Antibody variants against a gene transfer agent family protein

A phenylalanine on one of the target's helices meets a tryptophan and another phenylalanine from the antibody's light chain, forming an aromatic cluster across the interface. The target is a gene transfer agent family protein from Alphaproteobacteria, and the binder is an antibody Fv. All structures and binding outcomes here are predicted by computation, and none has been measured.

Target sequence: MSDLPAFRFFFGDAERSFRLTPELVGELERLTSTGIGGFTRRFFQGDFRLADLHAVIRLGLIGGGEAPKEADALVSAYAVPRPVMEIFPLALGILEILMFGTVQDTAGGAEIPTVGNSEEPA

Starting design: VH: EVQLLESGGGLVQPGGSLRLSCAASGFTISKNTMSWVRQAPGKGLEWVSSILLYFGALYYADSVKGRFTISRDNSKNTLYLQMNSLRAEDTAVYYCARLDGFSFVVTREDDVWGQGTTVTVSS VL: QAVLTQPASLSASPGASASLTCTLRSGINVHYYPIYWYQQKPGSPPQYLLRYLSDDNKQQGSGVPSRFSGSKDASANAGILLISGLQSEDEADYYCMIWYNFSDVFGGGTKLTVL

A model of the two together, with the target as the first chain:
Amino acid sequence: MSDLPAFRFFFGDAERSFRLTPELVGELERLTSTGIGGFTRRFFQGDFRLADLHAVIRLGLIGGGEAPKEADALVSAYAVPRPVMEIFPLALGILEILMFGTVQDTAGGAEIPTVGNSEEPA
Amino acid sequence: EVQLLESGGGLVQPGGSLRLSCAASGFTISKNTMSWVRQAPGKGLEWVSSILLYFGALYYADSVKGRFTISRDNSKNTLYLQMNSLRAEDTAVYYCARLDGFSFVVTREDDVWGQGTTVTVSS
Amino acid sequence: QAVLTQPASLSASPGASASLTCTLRSGINVHYYPIYWYQQKPGSPPQYLLRYLSDDNKQQGSGVPSRFSGSKDASANAGILLISGLQSEDEADYYCMIWYNFSDVFGGGTKLTVL
């Protein structure tokens, strides 16, 4: 749960920390009325609302240690007035870390799931 | 050893079709974003298409949308590019690549490129 | 307007340093994008060199000498590939790349000549 490292990223005027804890994922699901799997899949395909983009960043800031009022202020100052595609990579990075972690999966790190049609490499 | 091996290139007339294959070894393609990138003679690199890890979201360059289809067969660990309605400007060396430009992973494996397969579209 | 702009050519002497720039289009903030760098020699596929988002989020390609490094110049809105201690084998085409608008977008490439 709280063991995921924060994603550090330049935002606005400083490098800041972002993290979606399980509790914050639950809040994101409530705000968007979408399960995290479907939400992330659509987000990666470019199917997102502006409110979704801002919610990911805001909740990420809260999980990274910002008080809710300060997170709101940062989003208002540095996300809302900027072009959508300029700030989209930040939201994408937050979701990538949530879904895949901060270390790319390697053969030595994790058990590979097996489903009916196995995909094992040579 | 991580390797990518393209095949299926050749000479084709305008309006024709080709299917490129890319056999991957040393890693699982479904766990990685896979891409096709092409290079026309004497020109730079041009991204063609990607299929994202796990979810399989598909992306295409505007120049190939509606004509090209990227796919993968996870049981064969192989990436494909179906190219239809080929034009002279599609003439290029086509590279298969493990290429993930949107990744923010702090510690990641290298991008990997295949040797390329040549497609020539000429009457 | 191109998303990424690279100078077409650059010359530098053996042993010197070369600073290759990759400038993002106005309206795209370099701070938000990992910058990827590739080397390509004639007749060969591209080879991965490194990527750079920030000093805390960067990765050197396996076997790539430490004399290759990435950085950013915020005032120029550009990614930078620095090659120090230039050697004759560094003569090649160099491409930058970012993920933008659901695409892996490449710069036009810089031909580096070592003479």

Residues are numbered sequentially along each chain. Antibody residues are marked heavy or light, and the rest belong to the target. The cluster joins target F88 to light W99 and light F102. Nearby, the heavy loops cover target F44, L92 and E96, while CDR-L1 reaches the strand carrying target F9 and F10. Each round tests a mutation against the working design, the best so far, which at first is the starting design.

Round 1 tests heavy R108T in CDR-H3, where the arginine rests against target Q104. Predicted affinity falls sharply, and the model cannot place the antibody with confidence. A short, beta-branched threonine may lack the reach of arginine or alter the shape of the loop.

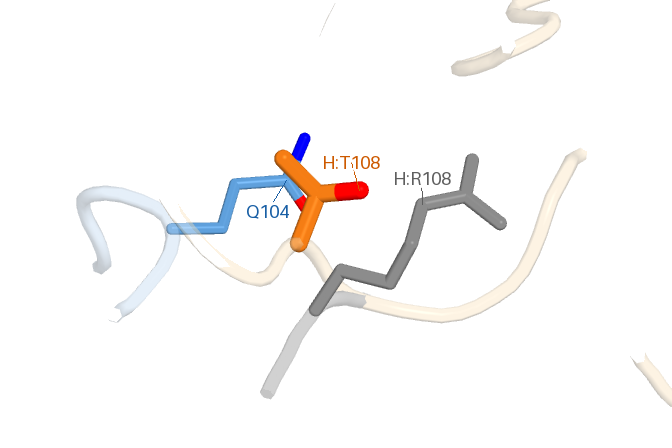
Heavy R108T is overlaid on the earlier pose near target Q104, with the old side chain in gray, the new one in orange and the target in blue. Only one of the repeated predictions is pictured each time, with dashes for its possible hydrogen bonds; the discussion ignores those that don't recur across predictions.

In round 2, light W99S replaces the CDR-L3 tryptophan that lies against target F88 and L92. The variant is a poorer predicted binder. No reliable pose emerges, plausibly because serine is too small and polar to cover these hydrophobic side chains.

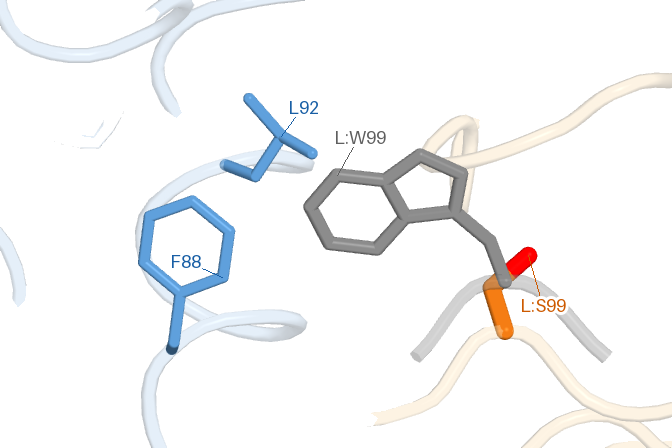
Light W99S is shown with target F88 and L92.

Round 3 makes light G27K in CDR-L1, where the glycine only grazes target P83 and E86. Predicted affinity is about the same, and the glycine stays. The pose shifts, the lysine brushes target E86, and heavy V105 meets target F7. No salt bridge appears, so the added charge seems to gain little at this edge.

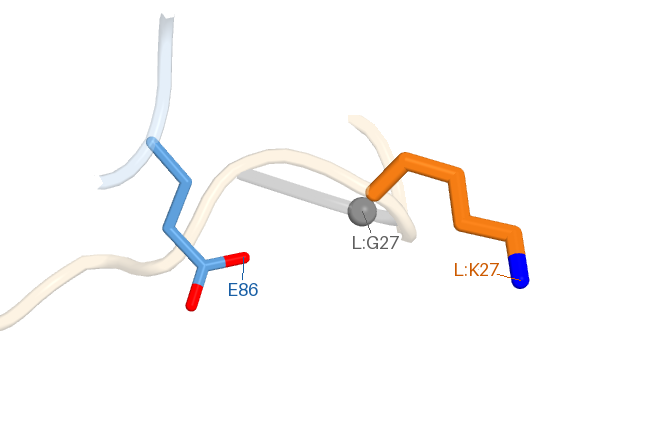
Light G27K is shown beside target E86.

Round 4 tries light W99D, again replacing the ring that covers target F88 and L92. This variant is far less likely to bind, by the model, and its placement is uncertain. Aspartate removes the aromatic surface and probably adds the cost of taking a charge out of water beside nonpolar residues.

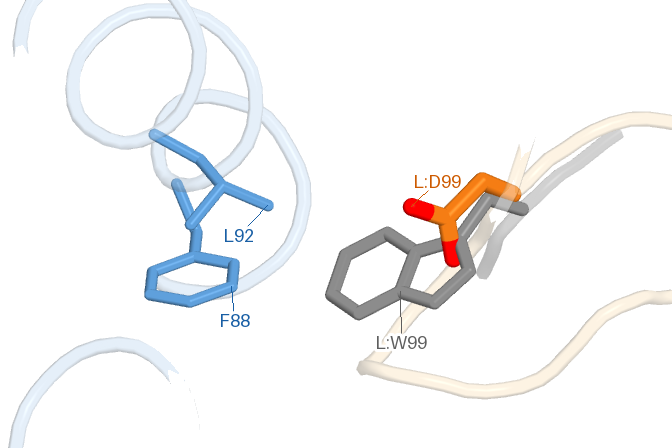
Light W99D is overlaid on the earlier pose with target F88 and L92.

Round 5 introduces heavy V106P at a CDR-H3 valine that has no consistent target contact. The variant ranks much lower and has no dependable pose. Direct contacts do not explain this, but proline restricts the backbone and removes an amide hydrogen, which could distort the loop.

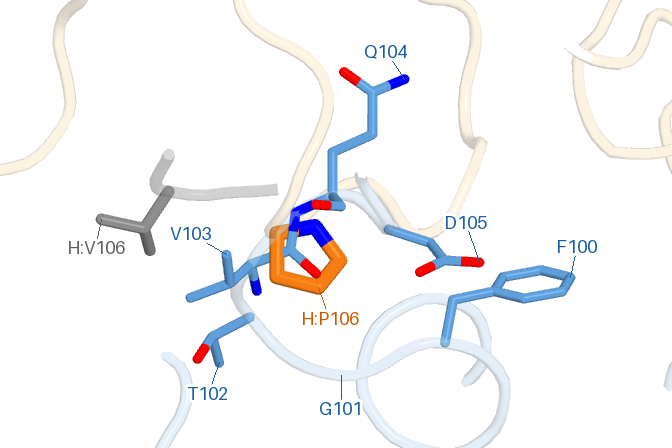
Heavy V106P is overlaid on the earlier pose beside target residues F100 through D105.

In round 6, heavy F55D changes a CDR-H2 ring that sits against target R41 and F44. The mutation is expected to hurt, and the model settles on no clear complex. Aspartate could in principle pair with the arginine, but this spot appears to prefer nonpolar packing, which the long arginine side chain can also support.

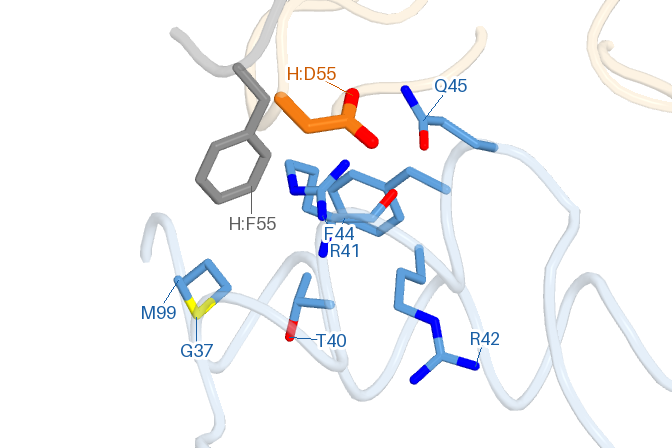
Heavy F55D is overlaid on the earlier pose near target T40, R41, F44 and Q45.

Round 7 tests light F102T in CDR-L3, where the phenylalanine touches target Q45, G46 and F88. Predicted affinity falls steeply, and the pose becomes uncertain. Threonine is probably too short to span the gap between the target's glycine-bearing loop and its aromatic ring.

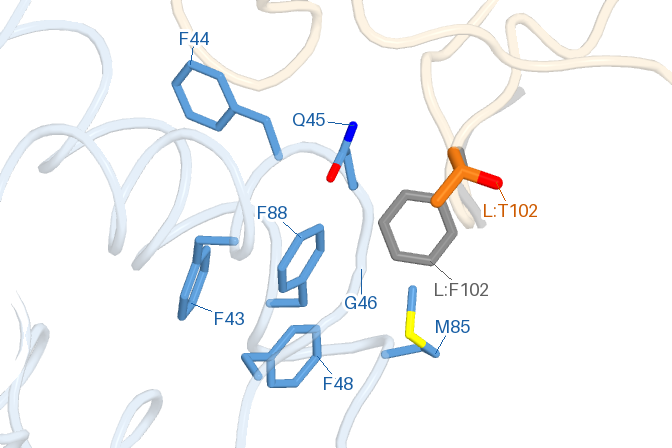
Light F102T is overlaid on the earlier pose near target Q45, G46 and F88.

Round 8 makes light N29D at a CDR-L1 asparagine lying against target E86. The variant ranks about level with the working design and is not kept. Aspartate preserves the contact while bringing like charges together, and light F102 loses touch with target Q45. Water may screen the repulsion enough for a side chain of similar shape to serve.

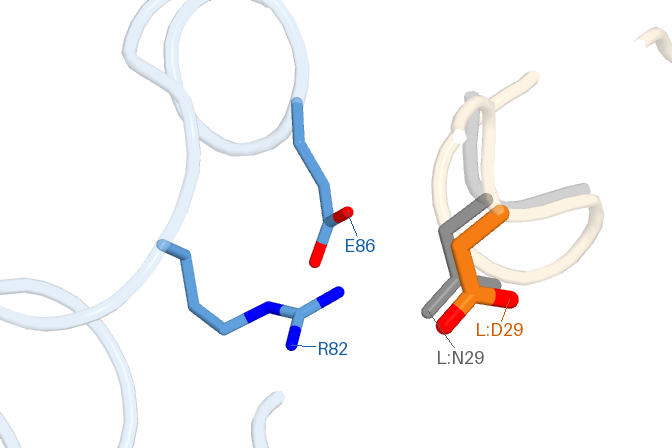
Light N29D is shown with target R82 and E86.

In round 9, light L53D replaces a CDR-L2 leucine that contacts target F9. The result is a much poorer predicted binder, so the starting design remains the working design. With no trustworthy pose to inspect, one inference is that a carboxylate fits badly beside the target's ring.

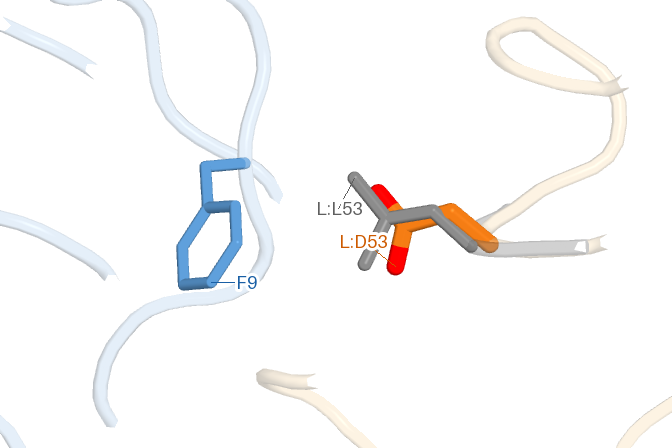
Light L53D is overlaid on the earlier pose beside target F9.

Round 10 tests heavy F104Y in CDR-H3. The phenylalanine lies against target F7, P89 and G93, and its backbone hydrogen-bonds to target E96. Predicted affinity rises, and the variant becomes the working design. In a shifted pose, the tyrosine keeps the backbone bond and touches target F7, F9, P89 and L92. Heavy Y54 gains packing with target F44 and E96 and a hydrogen bond to the latter, while light L53 leaves target F9 and light F102 leaves target Q45. The new hydroxyl has no evident bonding partner on the target, so the benefit may come from how the antibody reseats around the ring.

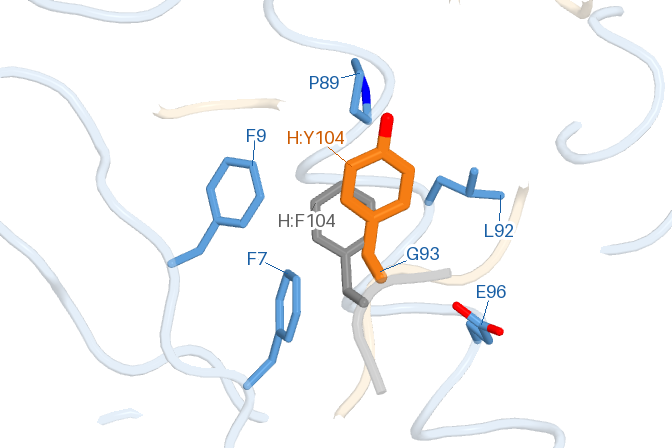
Heavy F104Y is shown with target F7, F9, P89, L92, G93 and E96.

Round 11 makes light F102L, at a ring that now contacts target G46, M85 and F88. The variant ranks far lower and cannot be placed reliably. Since both leucine and threonine fare badly here, the position seems to need the size or flat face of phenylalanine as well as its hydrophobicity.

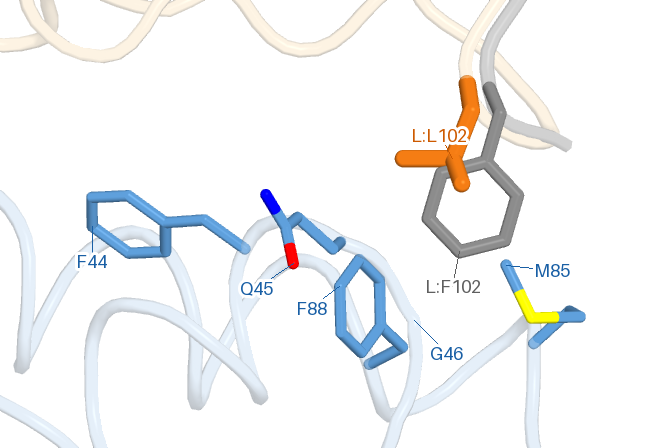
Light F102L is overlaid on the earlier pose near target G46, M85 and F88.

In round 12, light W99L puts leucine where tryptophan meets target F88 and L92. The mutation is expected to hurt greatly, and no convincing pose results. Serine, aspartate and leucine all fall short, which suggests that the broad indole ring is what suits this patch.

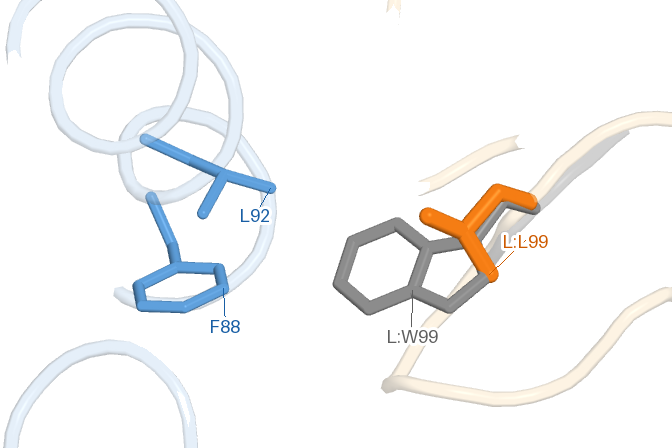
Light W99L is overlaid on the earlier pose with target F88 and L92.

Round 13 tests heavy L53K in CDR-H2. This leucine touches target F100 in the starting design but has no stable contact in the working design. Predicted affinity rises sharply, and the mutation is carried forward. The pose shifts, with the lysine only skimming target E96, Q104 and A110. Heavy Y59 gains a hydrogen bond to the backbone of target Q45, and light Y32 reaches target F11. Heavy Y104 trades target F7 and L92 for L90, and heavy R108 loses a contact with target D105. The lysine's faint contacts hardly explain so large a gain, which may reflect the new pose or attraction to nearby acidic residues.

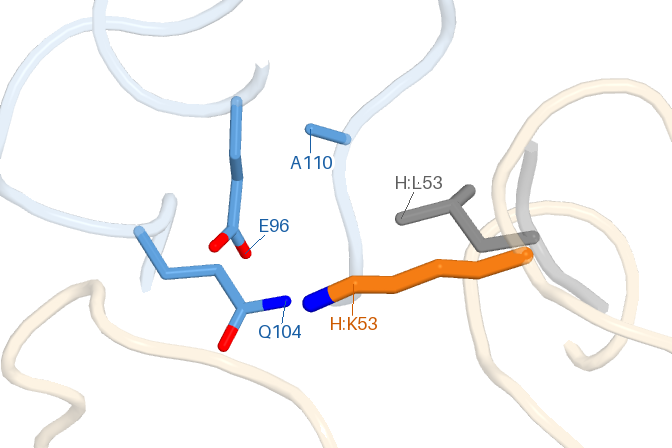
Heavy L53K is shown with target E96, Q104 and A110, with the old binder overlaid on the new pose.

Round 14 introduces light Y33P in CDR-L1, where the tyrosine hydrogen-bonds to the backbone of target M85 and rests on target P89. By the model, the variant is much less likely to bind. Proline makes no lasting contact and light Y32 loses target L90, although heavy R108 picks up target Q104. Removing both ring and hydrogen bond is the likely cause, perhaps compounded by a change in loop shape.

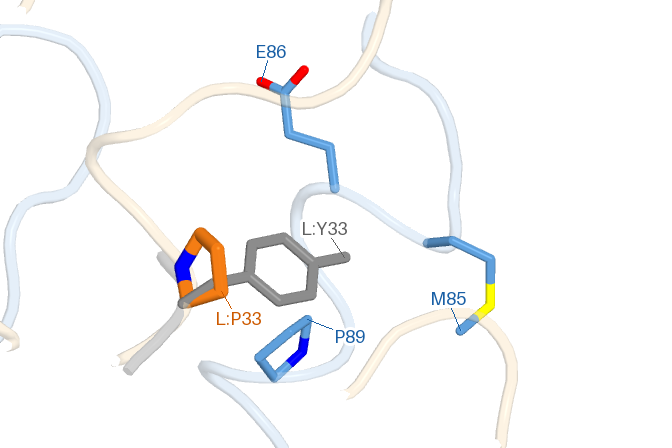
Light Y33P is shown with target M85, E86 and P89.

In round 15, light D56S changes a CDR-L2 aspartate that has no persistent contact now, though it lies near target E15 in the starting design. The variant is a better predicted binder and becomes the working design. Serine makes no persistent contact either, while heavy E109 loses target T106 and light L53 loses its intermittent contact with target F9. These changes do not explain the gain, but weaker repulsion from the target's glutamate might.

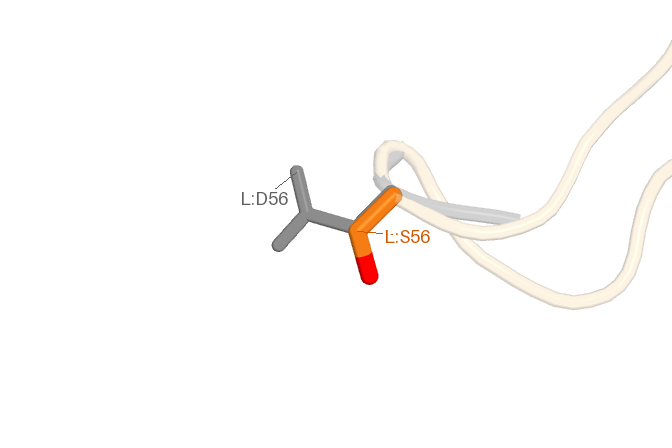
Light D56S is shown with no target residue close enough to draw.

Round 16 tests heavy R108Y, at an arginine that by now has no regular partner on the target. Predicted affinity is essentially unchanged, and the arginine stays. The pose shifts, but tyrosine finds no regular partner either. Set beside threonine in round 1, this may mean that the loop accepts large side chains and dislikes beta branching, although the two rounds start from different designs.

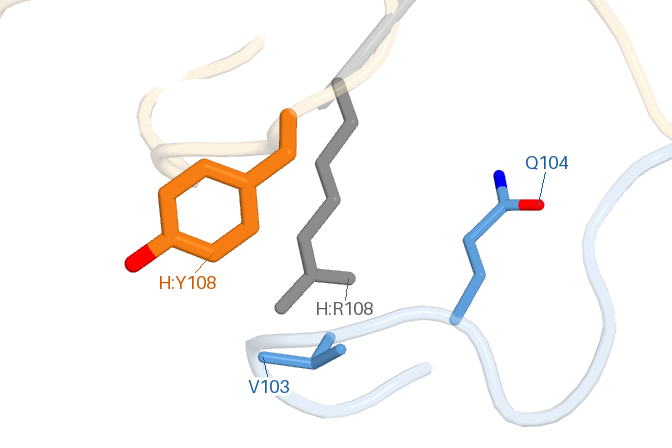
Heavy R108Y is shown near target V103 and Q104.

Round 17 makes heavy K53V, replacing a lysine that holds no stable target contact in the working design. The variant ranks far lower, so the lysine stays. Valine also lacks a stable contact, and in the shifted pose heavy Y104 loses target F9, L90 and G93. Light Y32 and light L53 take up target F9, and light S56 hydrogen-bonds to target E15, apparently without making up the loss. Lysine outranks both leucine and valine here, perhaps because its charge favors a pose that seats CDR-H3 well.

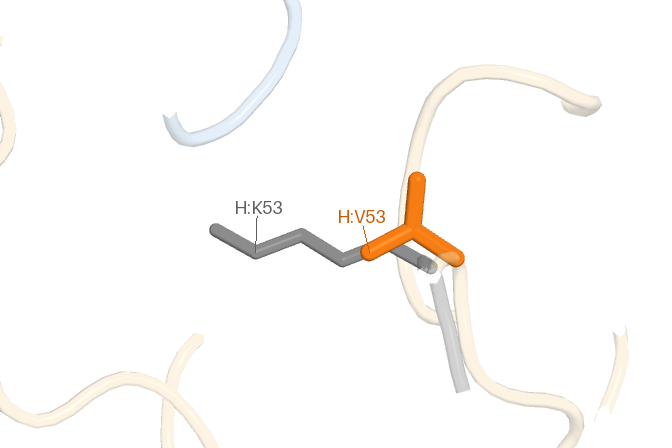
Heavy K53V is shown with the old binder overlaid on the new pose and no target residue close enough to draw.

The best design overall carries heavy L53K/F104Y and light D56S. It ranks far higher than the starting design, and its interface is predicted with confidence.

Final design: VH: EVQLLESGGGLVQPGGSLRLSCAASGFTISKNTMSWVRQAPGKGLEWVSSILKYFGALYYADSVKGRFTISRDNSKNTLYLQMNSLRAEDTAVYYCARLDGFSYVVTREDDVWGQGTTVTVSS VL: QAVLTQPASLSASPGASASLTCTLRSGINVHYYPIYWYQQKPGSPPQYLLRYLSDSNKQQGSGVPSRFSGSKDASANAGILLISGLQSEDEADYYCMIWYNFSDVFGGGTKLTVL

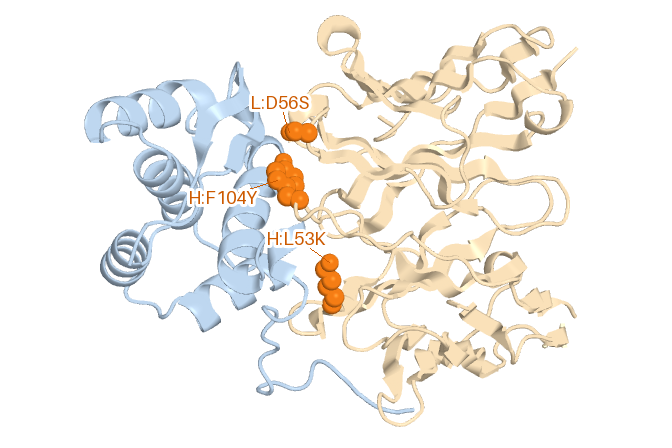
The whole final complex is shown with the target in pale blue, the binder in pale orange, and the side chains of heavy L53K/F104Y and light D56S as orange spheres.

The predictions favor a binder that covers this target's hydrophobic surface with aromatic side chains. They call for tryptophan at light 99 against target F88 and L92, phenylalanine at light 102 against target G46 and F88, and tyrosine at heavy 104 against target F9, P89, L90 and G93. Heavy F55 on target R41 and F44, and light Y33 on target M85 and P89, also appear important, though each is compared with only one drastic replacement.

Polar contacts accompany these rings in the final model. Target E96 takes hydrogen bonds from heavy Y54, heavy S103 and the backbone of heavy Y104. Heavy Y59 bonds to the backbone of target F44 and Q45, and the framework residues heavy R72 and heavy N74 engage target E119. No round tests these bonds in isolation.

At positions with little direct contact, the predictions favor lysine at heavy 53, serine over aspartate at light 56, and a large side chain at heavy 108. They disfavor smaller replacements for the CDR-L3 rings at light 99 and light 102, even nonpolar ones, as well as proline at heavy 106 or light 33, and aspartate facing the target's phenylalanines from heavy 55, light 53 or light 99.